# Side-chain replacements in an antibody Fv against FlgN

The target was the flagellar biosynthesis protein FlgN: MLALNDILNKITEMLQTLSTILQTEQQLLIENSTTNQLNDIINKKNELLIQLKLLDEKRIKLNKQFNIQPPYIENSAIATHWQLITDKTKLLANINRDNGLIIQNRMNITQQTINYLKGLNSPAIYTNNGYQQTDVILSKRAKV

The starting Fv, with each chain numbered sequentially: VH: QITLKESGPTLVKPTQTLTLTCTFSGFSEPFYTPTDSWIRQPPGKALEWLASIYSYDDKVYNPSLKSRLTVTKDTSKNQVVLTMTNMDPVDTATYYCARHDSVGLSYWGQGTLVTVSS VL: DIQMTQSPSSLSTSVGDRVTITCRASQDVLDELAWYQQKPGKAPKLLIYDDDILASGVASRFSGSGSGTDFTFTISSLQPEDVATYFCQQYLTDHLTFGQGTKLEIK

Predicted structure:
Amino acid sequence: MLALNDILNKITEMLQTLSTILQTEQQLLIENSTTNQLNDIINKKNELLIQLKLLDEKRIKLNKQFNIQPPYIENSAIATHWQLITDKTKLLANINRDNGLIIQNRMNITQQTINYLKGLNSPAIYTNNGYQQTDVILSKRAKV
Amino acid sequence: QITLKESGPTLVKPTQTLTLTCTFSGFSEPFYTPTDSWIRQPPGKALEWLASIYSYDDKVYNPSLKSRLTVTKDTSKNQVVLTMTNMDPVDTATYYCARHDSVGLSYWGQGTLVTVSS
Amino acid sequence: DIQMTQSPSSLSTSVGDRVTITCRASQDVLDELAWYQQKPGKAPKLLIYDDDILASGVASRFSGSGSGTDFTFTISSLQPEDVATYFCQQYLTDHLTFGQGTKLEIK
């Protein structure tokens, strides 16, 4: 089916672009690059993720209209392509999660430094409620 | 850049078999899975799709012409071949090969006019 | 198969005018619809795919709209180089089908 072939090709192309974006994001995080560069790449990632979601929704509509479903075993070439997409998606989700952990760790270190500096200027009244990082951010960002 | 060129006879007699070859040039190994199509256009008339072949070798034919059409691919020569049997004067048309990338029929050959007459 | 009915069959208008061509599919094509320009003696050229997305290098005066079964192709301001025949095409199914074409001329 030509429309399904097109959708899978577009998803594959977008996943390759996402791989490049995630590698760039990771390099910027390792190099401790400027906030502007990091914000720019995060915005590109989010825009691409929205486009991937819209394209996957079109695939689901197509599946419903023609009564087909993943893993598309009726056609071995399509099934193989879907498997490659699935494997690539899992790989990129892991990279995105790893980058999220790096971002969270940078935020923790920054907050600890701010708290230390505030302690030098104000007596420490509060000792056992440490800064809490939101695990919610990481779980929400783990989606591809 | 990718280019497509149709080759084959320009004059065919009624009842004869037409064989057209589409040769792809400037072609790098594409990462997407293209689909190649044969499309004809009688003089002054609409385009008519004849057949398509997927990169994974599935073939699809226009149902009204299916008994007369065969499409094959030779990847070693970068060629797609159309065979159409029992030619008739109504089959006089410009024959195009075209490649569907992930967005549309983005690449077309220049076309070859095939005339069917006695 | 999915039949594509295009109108008008021909159109004559002036440079700078807005041009509208319509295409109707016999069933929902899920926006798997393209528009092509064909100049005399040339192969068709892809202008618009997925109903409303311009192909690379295509001028912004060309646009597509519509959904389901009813689609519209627009040239916002006709230029002399736009004299051509225009075709819609569905690619939802493996059986590719084209509209009959609209011959566009300048008065």

All structures and binding changes described here were computed, not measured.

## Step 1. Light position 32

The first replacement was E to F at light position 32. The glutamate lay against target A3 and formed a salt bridge with K58, close to the likewise negative D6. Predicted affinity rose, and F32 was kept. The ring rested on target A3, I7 and K58, suggesting that nonpolar contact and relief from charge repulsion outweighed the salt bridge.

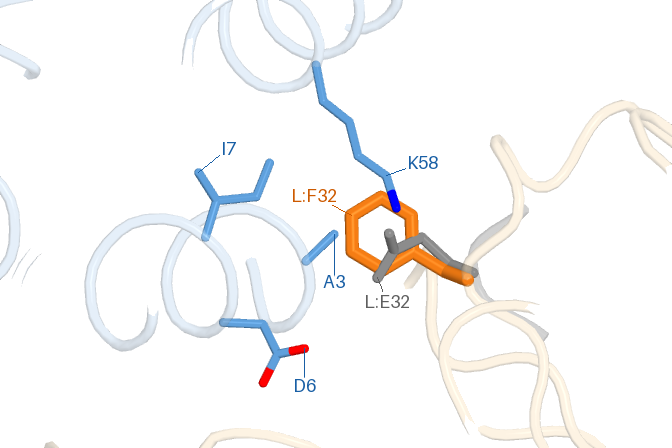
E (gray) to F (orange) at light position 32, with target A3, D6, I7 and K58 in blue. Only one of the repeated predictions is pictured each time, with dashes for its possible hydrogen bonds; some don't hold up in repeat predictions, and the text doesn't count them.

## Step 2. Light position 50

D to I at light position 50 removed an aspartate that sat near target D6 and paired with K10. The variant came out behind in the prediction and was dropped. Isoleucine touched target K58, which light F32 no longer did. Losing the K10 salt bridge probably cost more than easing repulsion returned.

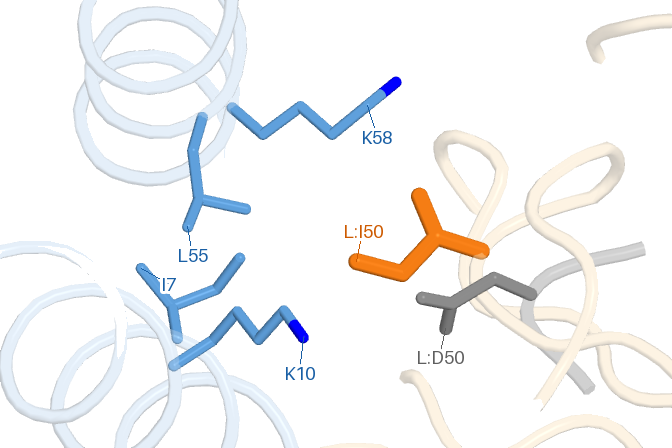
D to I at light position 50, with target I7, K10, L55 and K58.

## Step 3. Light position 31

D to E at light position 31 lengthened a side chain that only grazed target K58. Predicted affinity was essentially unchanged, and D31 stayed. Glutamate made equally marginal contact, so its extra reach apparently offered little.

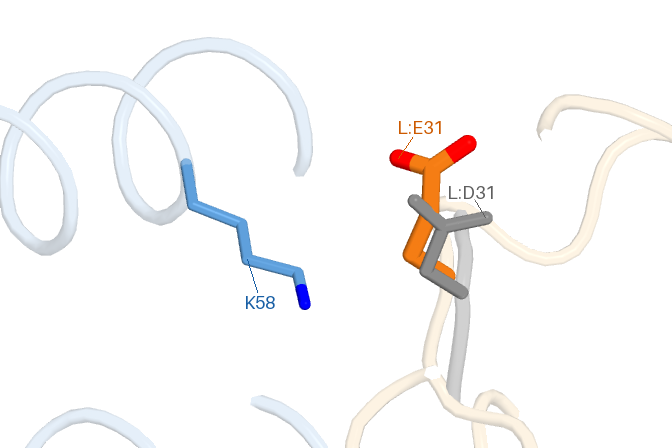
D to E at light position 31, beside target K58.

## Step 4. Light position 91

Next came Y to W at light position 91, where tyrosine brushed target L2, A3 and D6. Predicted affinity fell, so Y91 remained. Tryptophan lay more closely against L2 and A3, while heavy F31 lost contact with target E13. The larger ring may have disturbed the fit elsewhere.

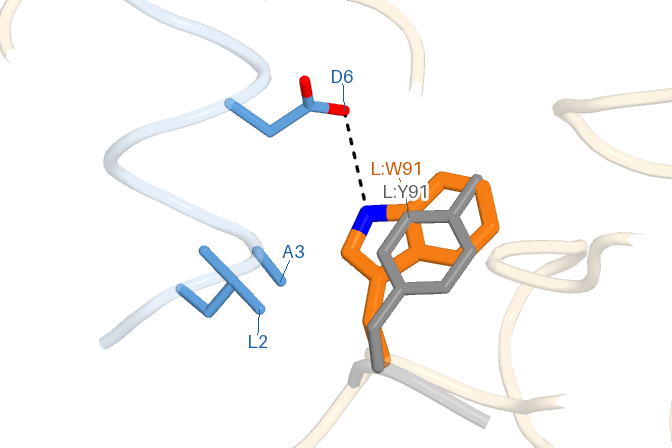
Y to W at light position 91, with target L2, A3 and D6.

## Step 5. Heavy position 54

Y to L at heavy position 54 removed a tyrosine that touched target M1, L2 and N5 and hydrogen-bonded to the L2 backbone. The prediction hardly moved, and Y54 was retained. Leucine only skimmed M1 and L2, and heavy T33 lost some hydrogen bonding. The contacts did not explain why these losses were tolerated.

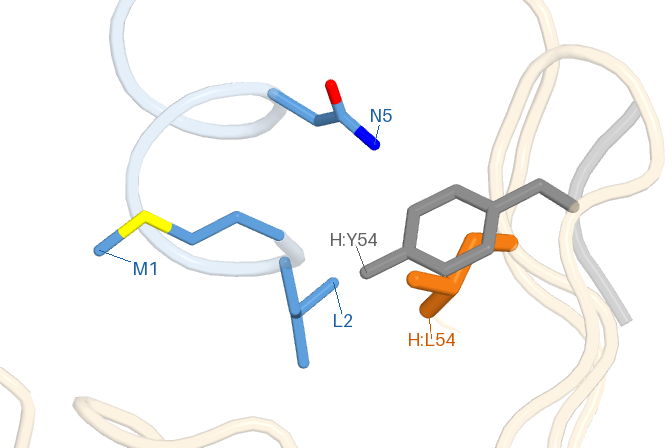
Y to L at heavy position 54, with target M1, L2 and N5.

## Step 6. Heavy position 33

T to K at heavy position 33 altered a residue whose backbone and side chain both hydrogen-bonded to target N5 and N9. Predicted affinity held about level, and the replacement was not adopted. Lysine preserved only the backbone bonds, suggesting that the threonine hydroxyl was dispensable.

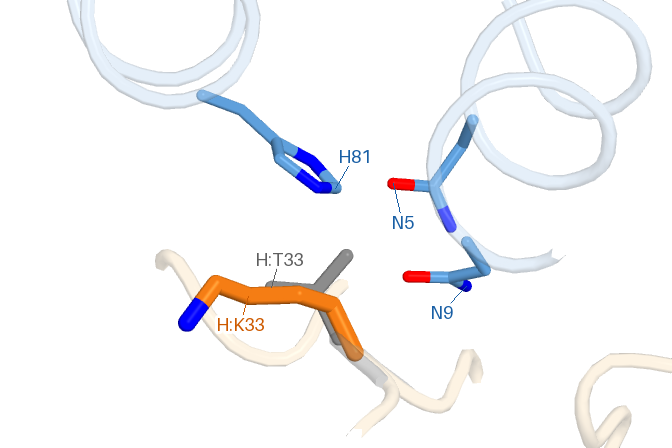
T to K at heavy position 33, with target N5, N9 and H81.

## Step 7. Heavy position 31

F to L at heavy position 31 exchanged a ring that leaned on target E13. In the prediction, the variant roughly matched the best design so far, which stood. Leucine met target Q16 instead, perhaps trading one contact for another of similar value.

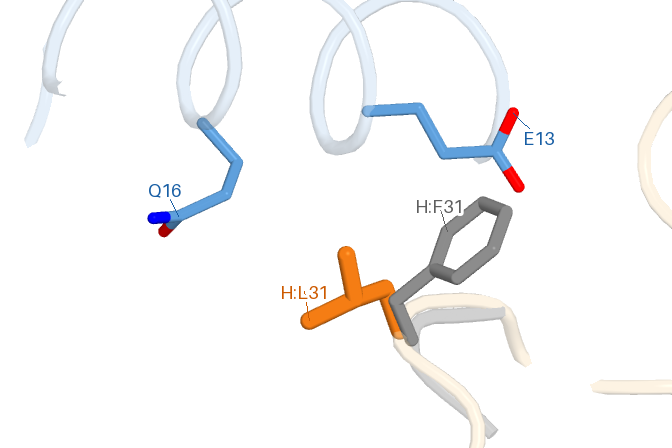
F to L at heavy position 31, with target E13 and Q16.

## Step 8. Heavy position 35

T to V at heavy position 35 swapped a hydroxyl for a methyl in a residue touching target L2. Predicted affinity increased, and V35 was carried forward. Valine still touched L2, now joined by light L96, although heavy Y54 no longer packed there and heavy T33 lost its side-chain hydrogen bonds. A wholly nonpolar neighbor probably suited the target leucine better.

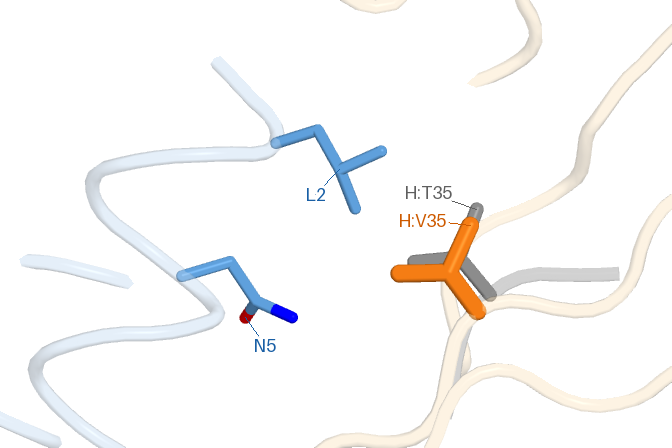
T to V at heavy position 35, with target L2 and N5.

## Step 9. Heavy position 103

V to G at heavy position 103 deleted a side chain in faint contact with target D6 and K10. No clear change in predicted affinity followed, and V103 stayed. The glycine backbone hydrogen-bonded to D6, while other polar contacts formed and broke, possibly cancelling out.

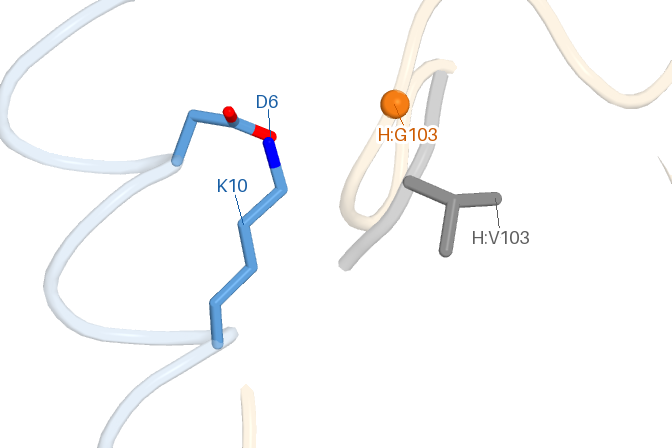
V to G at heavy position 103, with target D6 and K10.

## Step 10. Light position 32

F to E at light position 32 restored the starting residue where the ring now lay against target A3, D6, I7 and K58. Predicted affinity decreased, so F32 stayed. Glutamate regained the K58 salt bridge but lost I7 and again brought negative charge near D6, supporting the interpretation of step 1.

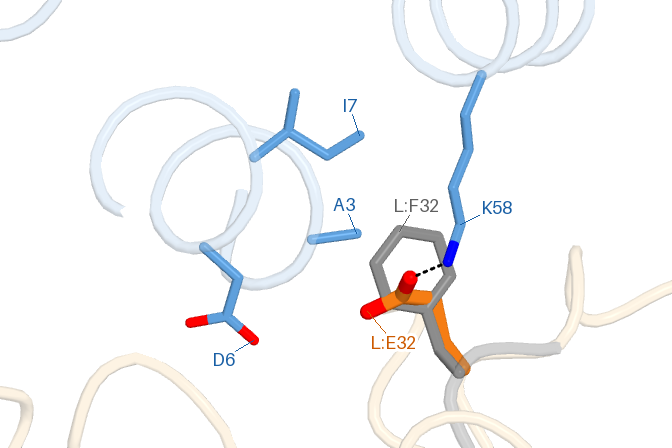
F to E at light position 32, with target A3, D6, I7 and K58.

## Step 11. Heavy positions 54 and 102

This step combined Y to I at heavy position 54 with S to K at heavy position 102. Tyrosine had touched target N5 and hydrogen-bonded to the L2 backbone; serine had touched target N9 and hydrogen-bonded to E13. The pair came out behind in the prediction and was discarded.

Isoleucine met L2, while lysine formed a salt bridge with E13 and a backbone hydrogen bond to target K10. Heavy T33, Y56 and H100 lost packing contacts, which may have outweighed those gains, but neither replacement could be blamed alone.

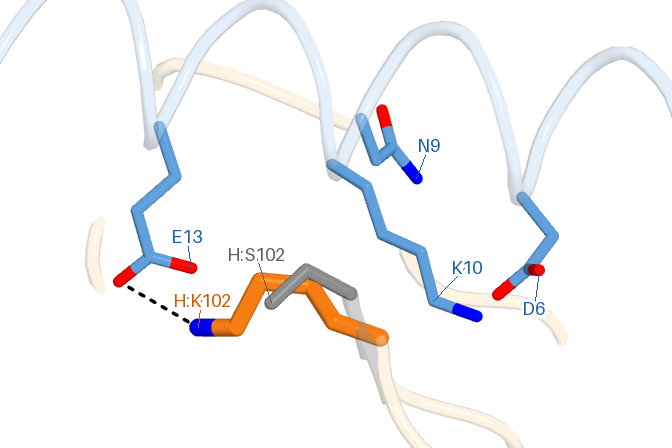
S to K at heavy position 102, with target D6, N9, K10 and E13.

## Step 12. Light position 91

Y to S at light position 91 removed a ring at the fringe of target L2, A3, D6 and K10. Predicted affinity stayed much the same, and Y91 was retained. Serine made only glancing contact with L2, A3 and D6. Together with step 4, this suggested that the position tolerated shrinking better than enlargement.

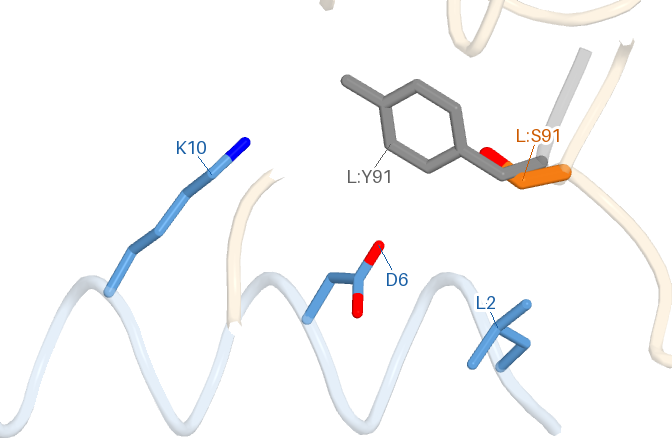
Y to S at light position 91, with target L2, D6 and K10.

## Step 13. Heavy positions 31 and 33

F to L at heavy position 31 was paired with T to P at heavy position 33. Phenylalanine by then touched target Q16, while threonine rested on target N5 and made backbone hydrogen bonds to N5 and N9. The variant came out ahead in the prediction, and both replacements were kept.

Leucine contacted target E13, and proline, lacking those hydrogen bonds, scarcely reached N9. Between them, heavy Y32 gained contact with target K10 and E13. Proline restricts the backbone and may have helped position the loop. Although L31 alone had made little difference in an earlier design, P33 was never tried alone, so the gain belonged to the pair.

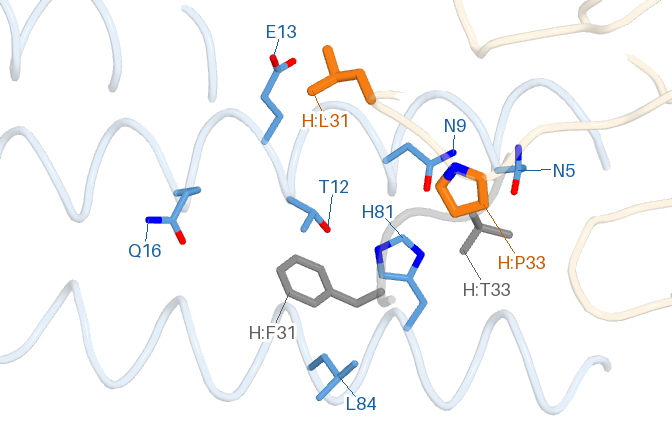
F to L at heavy position 31 and T to P at heavy position 33, with target residues including N5, N9, E13 and Q16.

## Step 14. Heavy position 100

H to K at heavy position 100 changed a residue that lay against target L2 and D6 and hydrogen-bonded to D6. Predicted affinity fell, leaving H100 in place. Lysine kept L2 and formed a salt bridge with D6 but no longer packed against it, and heavy S102 lost its D6 contacts. Charge pairing apparently could not replace the close fit.

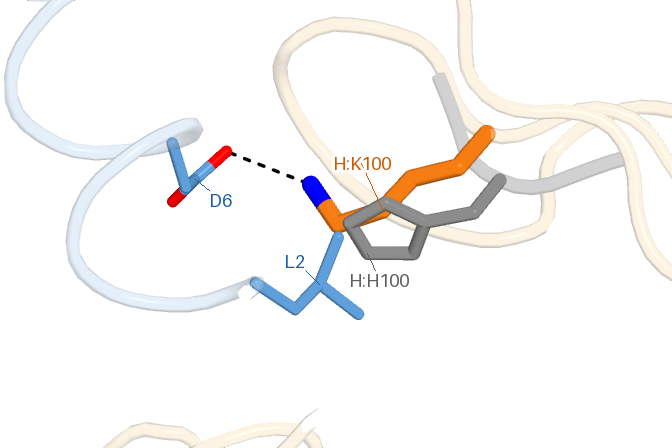
H to K at heavy position 100, with target L2 and D6.

## Step 15. Light position 32

F to M at light position 32 substituted a flexible side chain for the ring touching target A3, I7 and K58. Relative to the best design so far, predicted affinity decreased, and F32 remained. Methionine retained only A3, suggesting that the ring's breadth mattered as well as its nonpolar character.

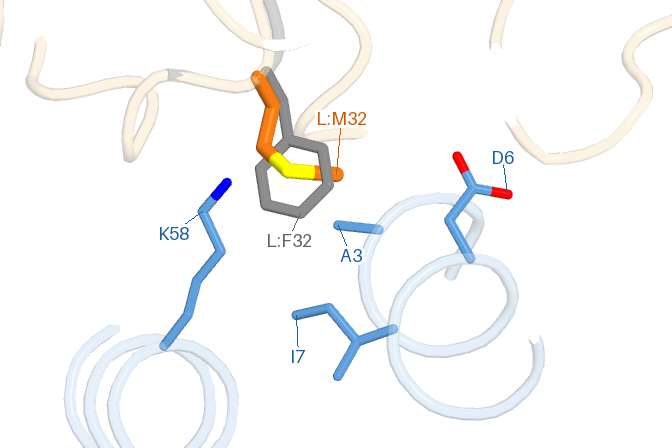
F to M at light position 32, with target A3, D6, I7 and K58.

## The resulting design

The best design overall carried light F32 and heavy L31, P33 and V35, and came out far ahead of the start in the prediction.

Its sequence: VH: QITLKESGPTLVKPTQTLTLTCTFSGFSEPLYPPVDSWIRQPPGKALEWLASIYSYDDKVYNPSLKSRLTVTKDTSKNQVVLTMTNMDPVDTATYYCARHDSVGLSYWGQGTLVTVSS VL: DIQMTQSPSSLSTSVGDRVTITCRASQDVLDFLAWYQQKPGKAPKLLIYDDDILASGVASRFSGSGSGTDFTFTISSLQPEDVATYFCQQYLTDHLTFGQGTKLEIK

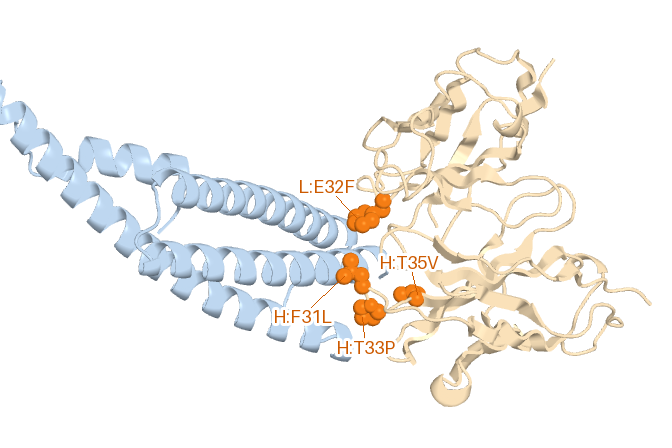
The final complex, with the target pale blue, the binder pale orange and side chains differing from the start as orange spheres.

## What the predictions favored

The predictions favored nonpolar contact near the target's N-terminus: phenylalanine at light 32 across target A3, I7 and K58, and valine at heavy 35 against target L2. Nearby charges were better served by histidine at heavy 100, facing target D6, and aspartate at light 50, facing target K10. Heavy L31 and P33 were favored together, flanking Y32 as it lay along target N9, K10 and E13. Light L30, L92 and T93 covered the patch around target L62 and F66, but were never varied.

The predictions argued against glutamate or methionine at light 32, isoleucine at light 50, tryptophan at light 91, lysine at heavy 100, and heavy I54 combined with K102. Repeatedly, a salt bridge gained at the expense of packing accompanied lower predicted affinity.